# Mutating a minibinder against a halobacterial VOC family protein

The target was a VOC family protein from Halobacteria, possibly a single domain of it.

Target sequence: MTDPTAHHVGITVSDLEAVLPFYRDVLGLEVVDRFAVGGEAFAEAVDIERARGEFAHLEADDCRIELVEYDPEARASPATGLNQAGAIHIGLTVDDLENFVAGLPDDVDTLSEPRTTDSGTTICFLRDPEQNLVELLEA

Starting minibinder: SEEEERAKRRRILEESAMQTAAYFYENIRKLREKARKSGKPEDWEKLFKAMDRFVKIMERRLARIEAQ

Predicted starting complex, target first:
Amino acid sequence: MTDPTAHHVGITVSDLEAVLPFYRDVLGLEVVDRFAVGGEAFAEAVDIERARGEFAHLEADDCRIELVEYDPEARASPATGLNQAGAIHIGLTVDDLENFVAGLPDDVDTLSEPRTTDSGTTICFLRDPEQNLVELLEA
Amino acid sequence: SEEEERAKRRRILEESAMQTAAYFYENIRKLREKARKSGKPEDWEKLFKAMDRFVKIMERRLARIEAQ
Repeated sequence: MTDPTAHHVGITVSDLEAVLPFYRDVLGLEVVDRFAVGGEAFAEAVDIERARGEFAHLEADDCRIELVEYDPEARASPATGLNQAGAIHIGLTVDDLENFVAGLPDDVDTLSEPRTTDSGTTICFLRDPEQNLVELLEA
Repeated sequence: SEEEERAKRRRILEESAMQTAAYFYENIRKLREKARKSGKPEDWEKLFKAMDRFVKIMERRLARIEAQ
């Protein structure tokens, strides 16, 4: 018997094919699995009648990033700021954040230039194509 | 079987690597056109960084494929 360990963090997206290149190519995360799921057991497990899901799993070392597009789609929540309760983001470490950010495509939005906090950590937040937030950290 | 699962993982990795290569090819092609047109040093620098990053990413992709 063992305690739970991390497997993945899931991000629900409305258009998987439109979002996937940001994680795969801009962030450089490797796609390690693609699959679709449907059927009664799945629908019961996610509590969505007649649910189908399209999935991509991207490698982030000790856990995966899961991008999932559901059918049927529910109404999207408005884009939220980091200071709203319930807001989430993922954090990823990079070796040289200044260089990484300098090399981003022009159409990738950041909240700021890289900034070093009082704790000594340098951070920069990116938005994916559907406005989900990704924090980059220099460790 | 274990062999069938390993082969499936390898195919997924290979297909993803091909999609990434296509992305970087198109990005690099556009950056090259911009740099040739502008002649500005910063545009050439951005092209060089994109090419360098492409090589690094593909090296990692190939290593994972070979590990399968």

All structures and binding effects described here were computed, and only experiments could confirm them.

## 1. p.Tyr23His + p.Arg61Leu

The p.Tyr23His + p.Arg61Leu mutant scored far below the starting sequence, which remained the working design. Binder Tyr23, in helix 1, had rested against target Asp25. Arg61, in helix 2, had lain against target Glu30 and hydrogen-bonded to the backbone of Arg24, Gly28 and Leu29, bonds a leucine side chain cannot make. The mutant could not be placed reliably, and either mutation may have been responsible.

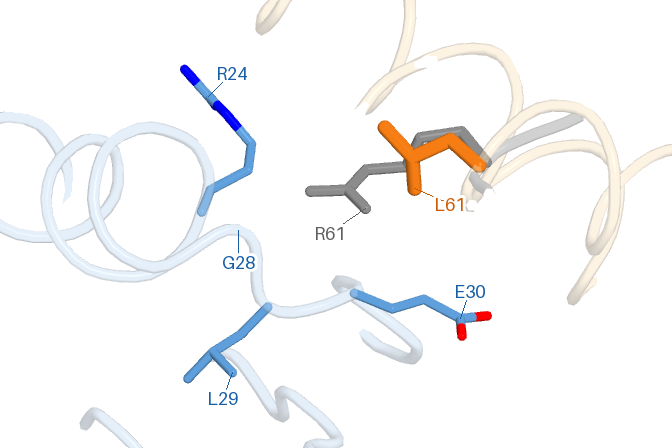
Binder p.Arg61Leu, old side chain in gray and new in orange, with target Arg24, Gly28, Leu29 and Glu30 in blue. Here and below, any dashes link polar atoms that lie close in one sampled model; some don't hold up in repeat predictions, and the text doesn't count them.

## 2. p.Lys46Met + p.Arg53Ile

With p.Lys46Met + p.Arg53Ile, the binder scored far below the working design. In helix 2, Lys46 had no steady partner, whereas Arg53 had hydrogen-bonded to the backbone of target Val26 and leaned on Phe100. Both replacements removed positive charge and hydrogen-bond donors, but no dependable complex emerged to show which mattered.

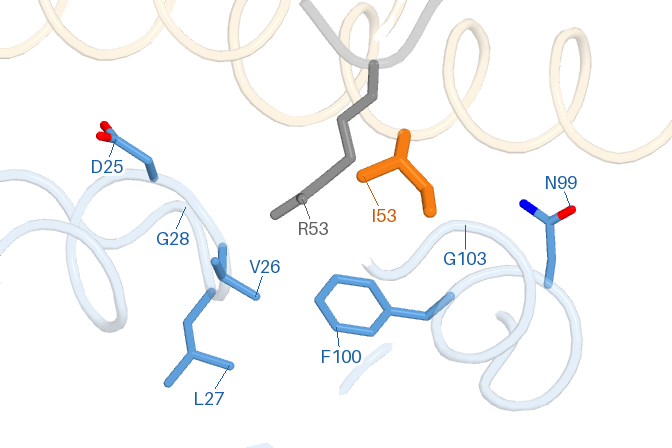
Binder p.Arg53Ile near target Asp25, Val26 and Phe100.

## 3. p.Arg61Asn + p.Arg64Leu

The pair p.Arg61Asn + p.Arg64Leu scored below the working design, and its placement was uncertain. Binder Arg64 had touched Glu30 and Val32 on a target strand, forming a salt bridge with the glutamate. Leucine cannot keep that bridge, and asparagine was probably too short for Arg61's backbone partners.

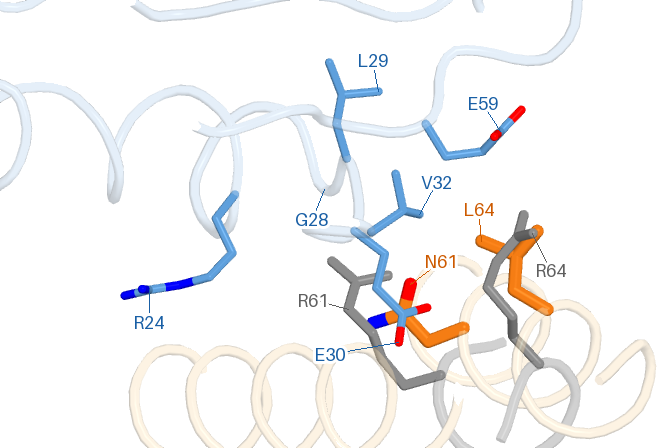
Binder p.Arg61Asn + p.Arg64Leu near target Gly28, Leu29, Glu30 and Val32.

## 4. p.Lys49Leu + p.Arg61Tyr

Combining p.Lys49Leu + p.Arg61Tyr left the mutant about level with the working design, which was retained. In helix 2, position 49 exchanged a hydrogen bond to target Asn99 for simple contact with it. Tyr61 lost the arginine's backbone bonds but stayed against target Glu30 and bonded to the backbone of Val31. Binder Ile57 gained contact with target Gly28, and binder Arg60 formed a salt bridge with Glu30 as Leu13 left that residue. Gains and losses apparently balanced.

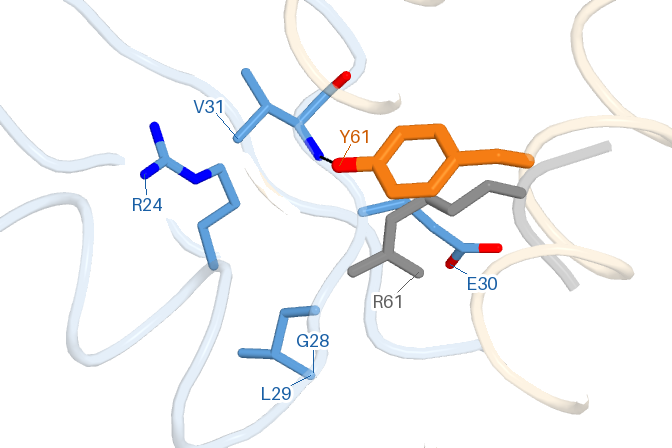
Binder p.Arg61Tyr beside target Glu30 and Val31.

## 5. p.Gln19Arg

On its own, p.Gln19Arg scored about even with the working design and was not kept. Gln19, in binder helix 1, had hydrogen-bonded to target Arg24. Arginine still lay against that residue but brought two positive charges together, at little apparent cost, perhaps because both side chains were flexible.

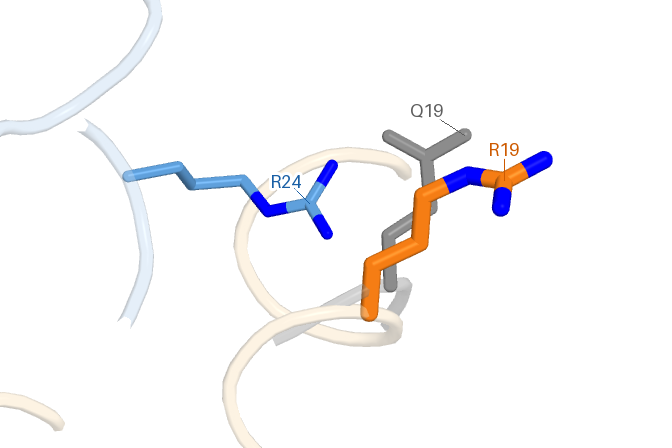
Binder p.Gln19Arg beside target Arg24.

## 6. p.Arg61Gln

The single mutation p.Arg61Gln scored below the working design. No trustworthy binding geometry was found, and here position 61 alone was responsible. Glutamine can donate hydrogen bonds, but it is shorter than arginine or tyrosine and probably reached the target backbone around Glu30 less well.

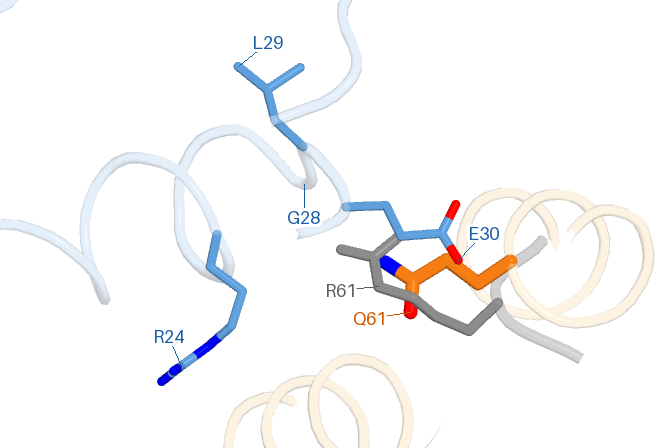
Binder p.Arg61Gln near target Arg24, Gly28, Leu29 and Glu30.

## 7. p.Leu13His + p.Arg53Pro

Introducing p.Leu13His + p.Arg53Pro put the mutant below the working design, with its position unresolved. Leu13, in binder helix 1, had covered target Glu30 and Val32, and histidine is a more polar partner for valine. Proline removed the side chain that had reached target Val26 and Phe100, and may also have distorted helix 2.

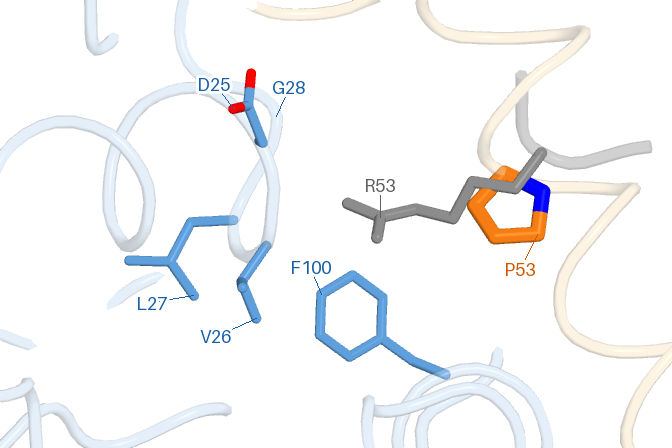
Binder p.Arg53Pro near target Val26 and Phe100.

## 8. p.Arg61Tyr

Alone, p.Arg61Tyr roughly tied with the working design, so arginine stayed. Tyrosine again lay against target Glu30 and bonded to the Val31 backbone, while at Glu30 binder Arg60 gained a salt bridge and Leu13 lost contact. A long side chain able to bond to backbone thus seemed sufficient at 61, even uncharged.

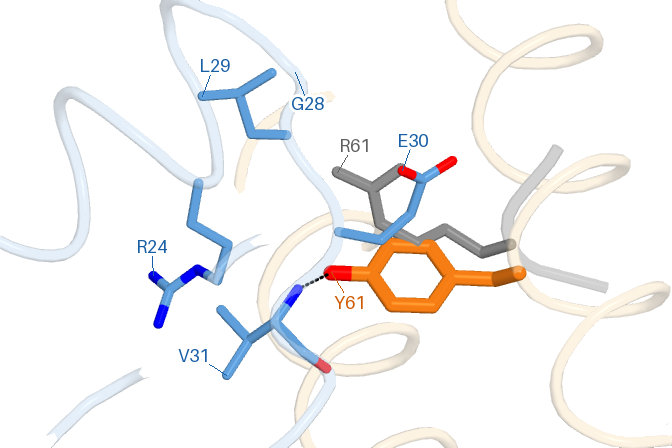
Binder p.Arg61Tyr beside target Glu30 and Val31.

## 9. p.Arg60Leu + p.Arg61Leu

The double mutant p.Arg60Leu + p.Arg61Leu scored below the working design. Binder Arg60 had only grazed target Glu30, but Arg61's backbone bonds vanished, and neither leucine found a steady partner. Binder Leu13 also left target Val32. New contacts from binder Lys8, Ile12 and Arg53 to target Asp33, Val31 and Asp25, respectively, evidently did not compensate.

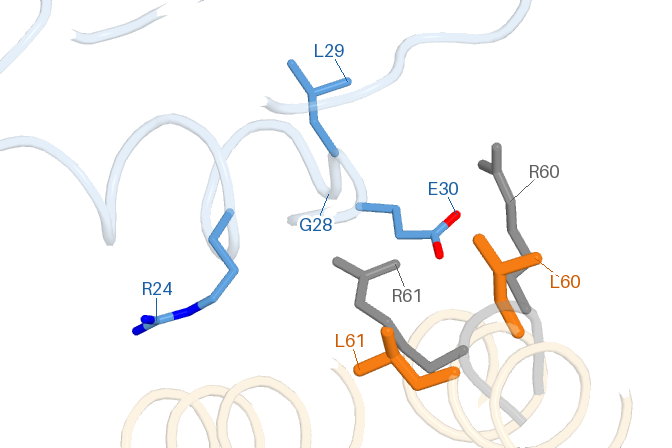
Binder p.Arg60Leu + p.Arg61Leu near target Arg24, Gly28, Leu29 and Glu30.

## 10. p.Ile12Asp + p.Phe24Lys

The mutant bearing p.Ile12Asp + p.Phe24Lys scored far below the working design and could not be positioned with confidence. In helix 1, Ile12 had pressed against target Asp33, so aspartate would likely face a like charge. Phe24 had only brushed target Asp25, although losing its ring might have disturbed the binder's own fold.

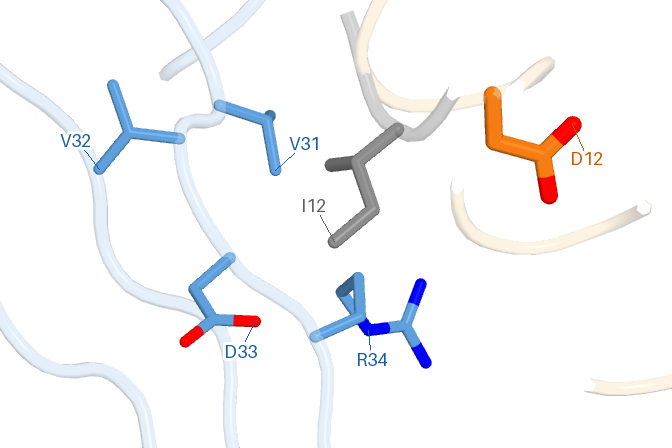
Binder p.Ile12Asp near target Val31, Val32, Asp33 and Arg34.

## 11. p.Lys49Leu

By itself, p.Lys49Leu scored above the working design and replaced it. The lysine's hydrogen bond to target Asn99 gave way to contact with Ala102 and Gly103. These small helical residues leave a shallow surface that plausibly suited a nonpolar side chain. In mutant 4, alongside Tyr61, the same leucine had met Asn99 instead, so its benefit appeared to depend on context.

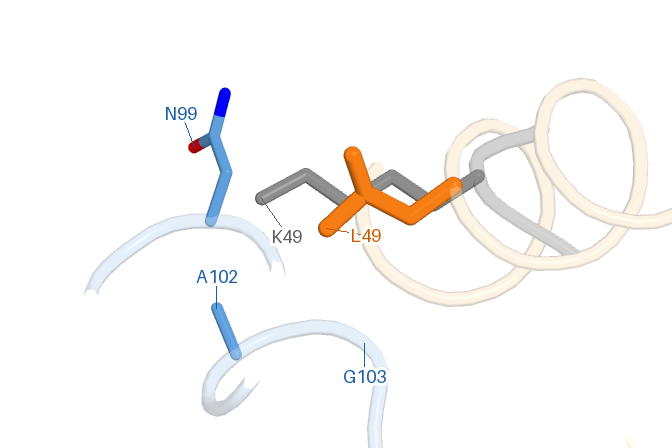
Binder p.Lys49Leu beside target Asn99, Ala102 and Gly103.

## 12. p.Tyr23Leu + p.Leu49Lys

Far below the new working design came p.Tyr23Leu + p.Leu49Lys, for which no convincing complex was modelled. It removed both the leucine facing target Ala102 and Gly103 and the ring facing Asp25. Because the starting binder had docked with Lys49, the lost tyrosine was the likelier cause of the uncertain placement.

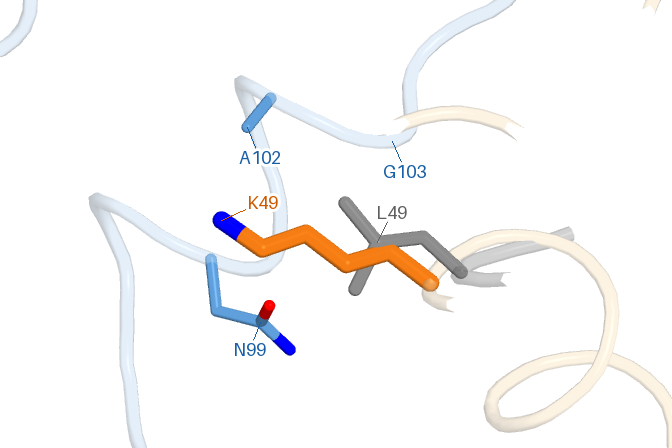
Binder p.Leu49Lys near target Asn99, Ala102 and Gly103.

## 13. p.Arg53Gln + p.Ile57Leu

Together, p.Arg53Gln + p.Ile57Leu scored above the working design and were carried forward. Arg53 had bonded to the backbone of target Val26 and Leu27 and leaned on Phe100, whereas glutamine only skimmed this area. One turn along helix 2, Leu57 settled onto target Gly28, which isoleucine had scarcely reached. Binder Phe24 also closed on target Asp25, and binder Arg64 gained a salt bridge to target Glu59. A closer overall fit may have outweighed the lost bonds, though neither mutation was tested alone.

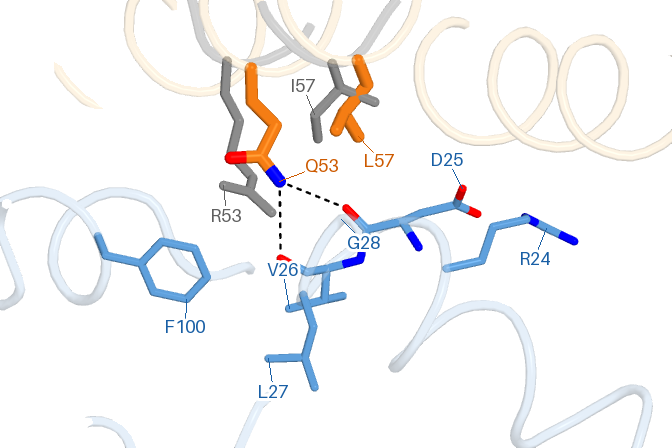
Binder p.Arg53Gln + p.Ile57Leu near target Asp25, Val26, Gly28 and Phe100.

## 14. p.Ile12Val + p.Lys46Ile

With p.Ile12Val + p.Lys46Ile, the mutant scored far below the working design and lacked a reliable placement. Binder Ile12 had spanned target Val31, Val32 and Asp33, which the smaller valine might cover less fully. Binder Lys46 by now held a target loop through a hydrogen bond to the Leu104 backbone and a salt bridge to Asp106. Isoleucine could provide neither.

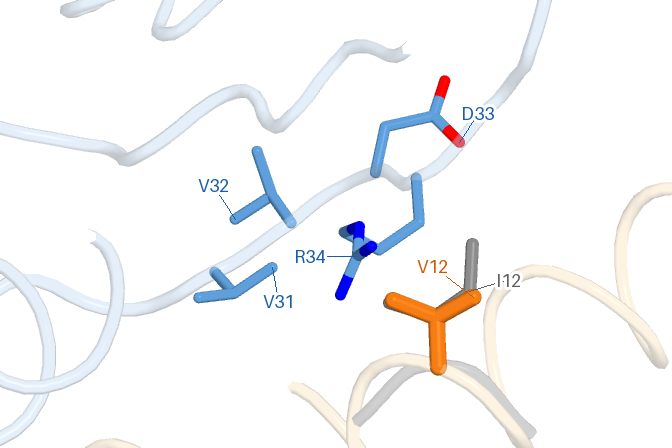
Binder p.Ile12Val near target Val31, Val32 and Asp33.

## 15. p.Lys8Arg + p.Arg60Asp

The combination p.Lys8Arg + p.Arg60Asp scored on a par with the working design and was set aside. In helix 1, Arg8 kept the lysine's salt bridge to target Asp33 and added a hydrogen bond to the Arg34 backbone. Position 60 lost its faint contact with target Gly28, and binder Arg64 lost its bridge to target Glu59, possibly cancelling any gain.

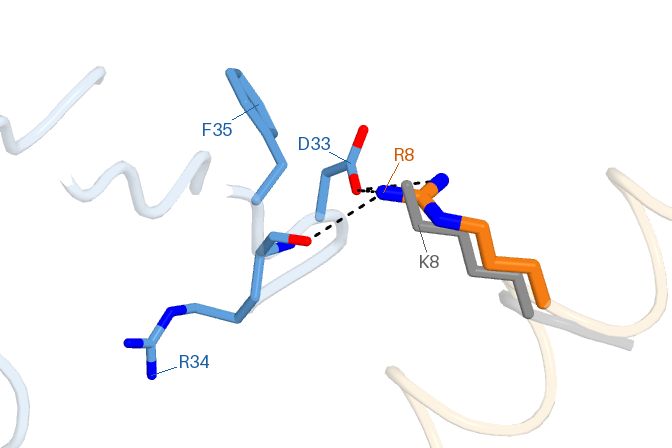
Binder p.Lys8Arg beside target Asp33 and Arg34.

## 16. p.Gln19Arg + p.Tyr23Trp

The p.Gln19Arg + p.Tyr23Trp mutant scored far below the working design. Arg19 again faced the like charge of target Arg24. Trp23 extended the tyrosine's contact with target Asp25 to Val26 and Pro105, and binder Lys46 also touched Pro105, but the bridge from binder Arg64 to target Glu59 disappeared. Arg19 had been tolerated earlier, which cast suspicion on tryptophan's bulk, although the contacts did not explain so large a drop.

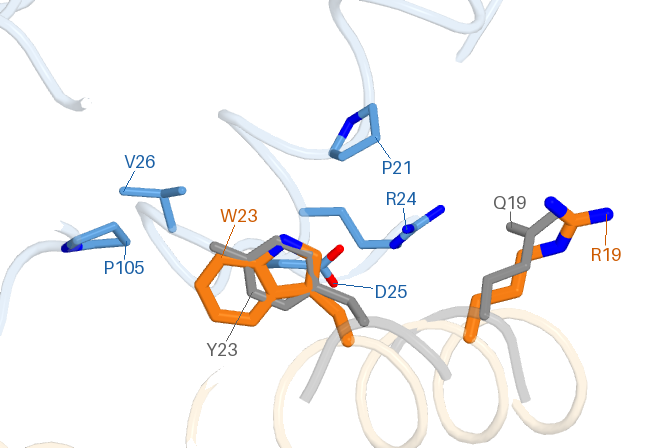
Binder p.Gln19Arg + p.Tyr23Trp near target Arg24, Asp25, Val26 and Pro105.

## 17. p.Gln19Lys + p.Arg61Glu

Pairing p.Gln19Lys + p.Arg61Glu sent the mutant far below the working design and left its docking in doubt. Lysine replaced the hydrogen-bonding partner of target Arg24 with a positive charge. Glutamate at 61 probably mattered more, since it could not donate bonds to the backbone of target Arg24 and Leu29 and would repel Glu30.

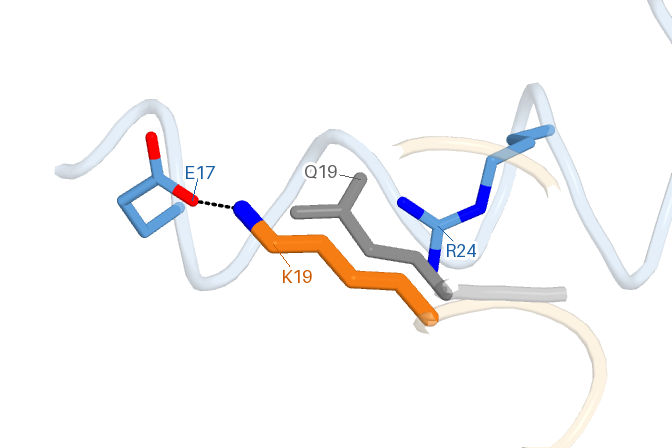
Binder p.Gln19Lys near target Glu17 and Arg24.

## 18. p.Lys8Arg + p.Asn27Leu

The mutant with p.Lys8Arg + p.Asn27Leu scored above the working design and took its place. Arg8 again bridged to target Asp33 and bonded to the Arg34 backbone. Further along helix 1, Asn27 had lacked a steady partner, whereas leucine met the nonpolar ring of target Pro105. Binder Ser16 also gained contact with target Val31. Arg8 had brought no net gain in mutant 15, hinting at a role for Leu27 without isolating it.

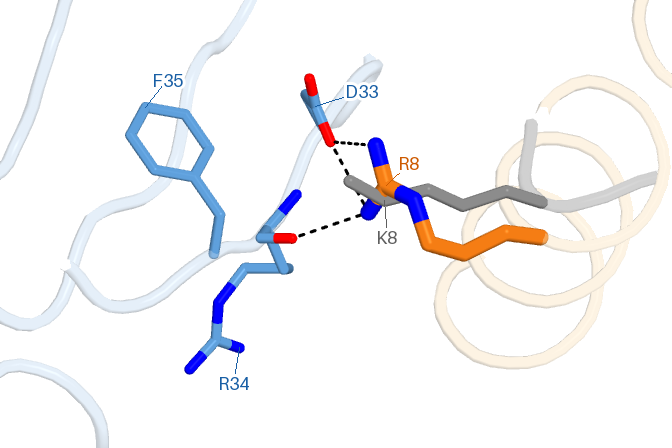
Binder p.Lys8Arg beside target Asp33 and Arg34.

## 19. p.Glu4Ala + p.Gln19Glu

The pair p.Glu4Ala + p.Gln19Glu scored about the same as the working design and was not adopted. Binder position 4 had no steady target contact in either form. Glu19 turned the hydrogen bond with target Arg24 into a salt bridge but also approached target Glu17, so attraction and repulsion may have offset each other.

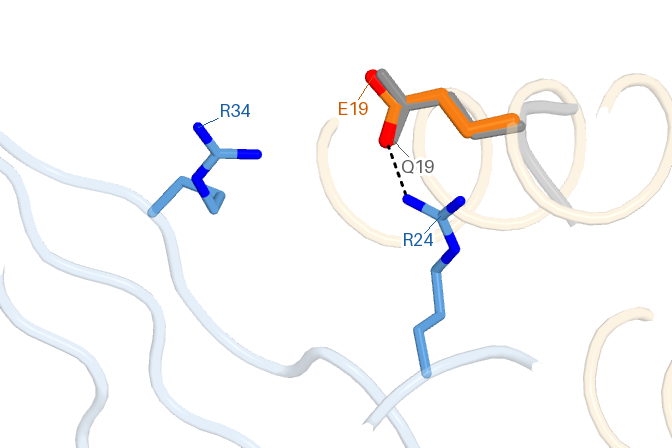
Binder p.Gln19Glu near target Arg24 and Arg34.

## The resulting design

Mutant 18 was the best overall, carrying p.Lys8Arg + p.Asn27Leu + p.Lys49Leu + p.Arg53Gln + p.Ile57Leu. It scored far above the starting binder, and its interface was predicted with confidence.

Final sequence: SEEEERARRRRILEESAMQTAAYFYELIRKLREKARKSGKPEDWEKLFLAMDQFVKLMERRLARIEAQ

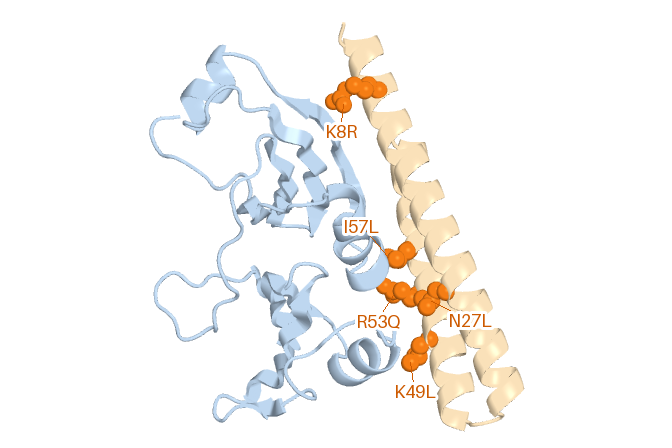
The final complex, with the target in pale blue, the binder in pale orange and the mutated side chains as orange spheres.

## What this target asks of a binder

The predictions favored long, positive side chains facing the target's acidic residues and exposed backbone. Binder Arg61 bonded to the backbone of target Arg24 and Leu29, Arg64 paired with Glu30 and Glu59, Arg8 with Asp33, and Lys34 and Lys46 with Asp106. At 61, only tyrosine matched arginine, while every mutant with a shorter side chain there scored lower.

Nonpolar contacts complemented these anchors. The favored design placed binder Leu49 on target Ala102 and Gly103, Leu57 on Gly28 and Leu27 on Pro105, although only Leu49 was tested alone. It also kept binder Ile12 and Leu13 against the target strand, and Thr20, Tyr23 and Phe24 around target Asp25. Position 19 accepted glutamine, arginine or glutamate, and 53 did not need arginine when Leu57 was present.

The predictions argued against acids facing target Glu30 or Asp33, proline within helix 2, nonpolar replacements for Lys46 or Arg64, and replacing Ile12 or Tyr23. These warnings came from double mutants, so the cost of each individual mutation remained uncertain.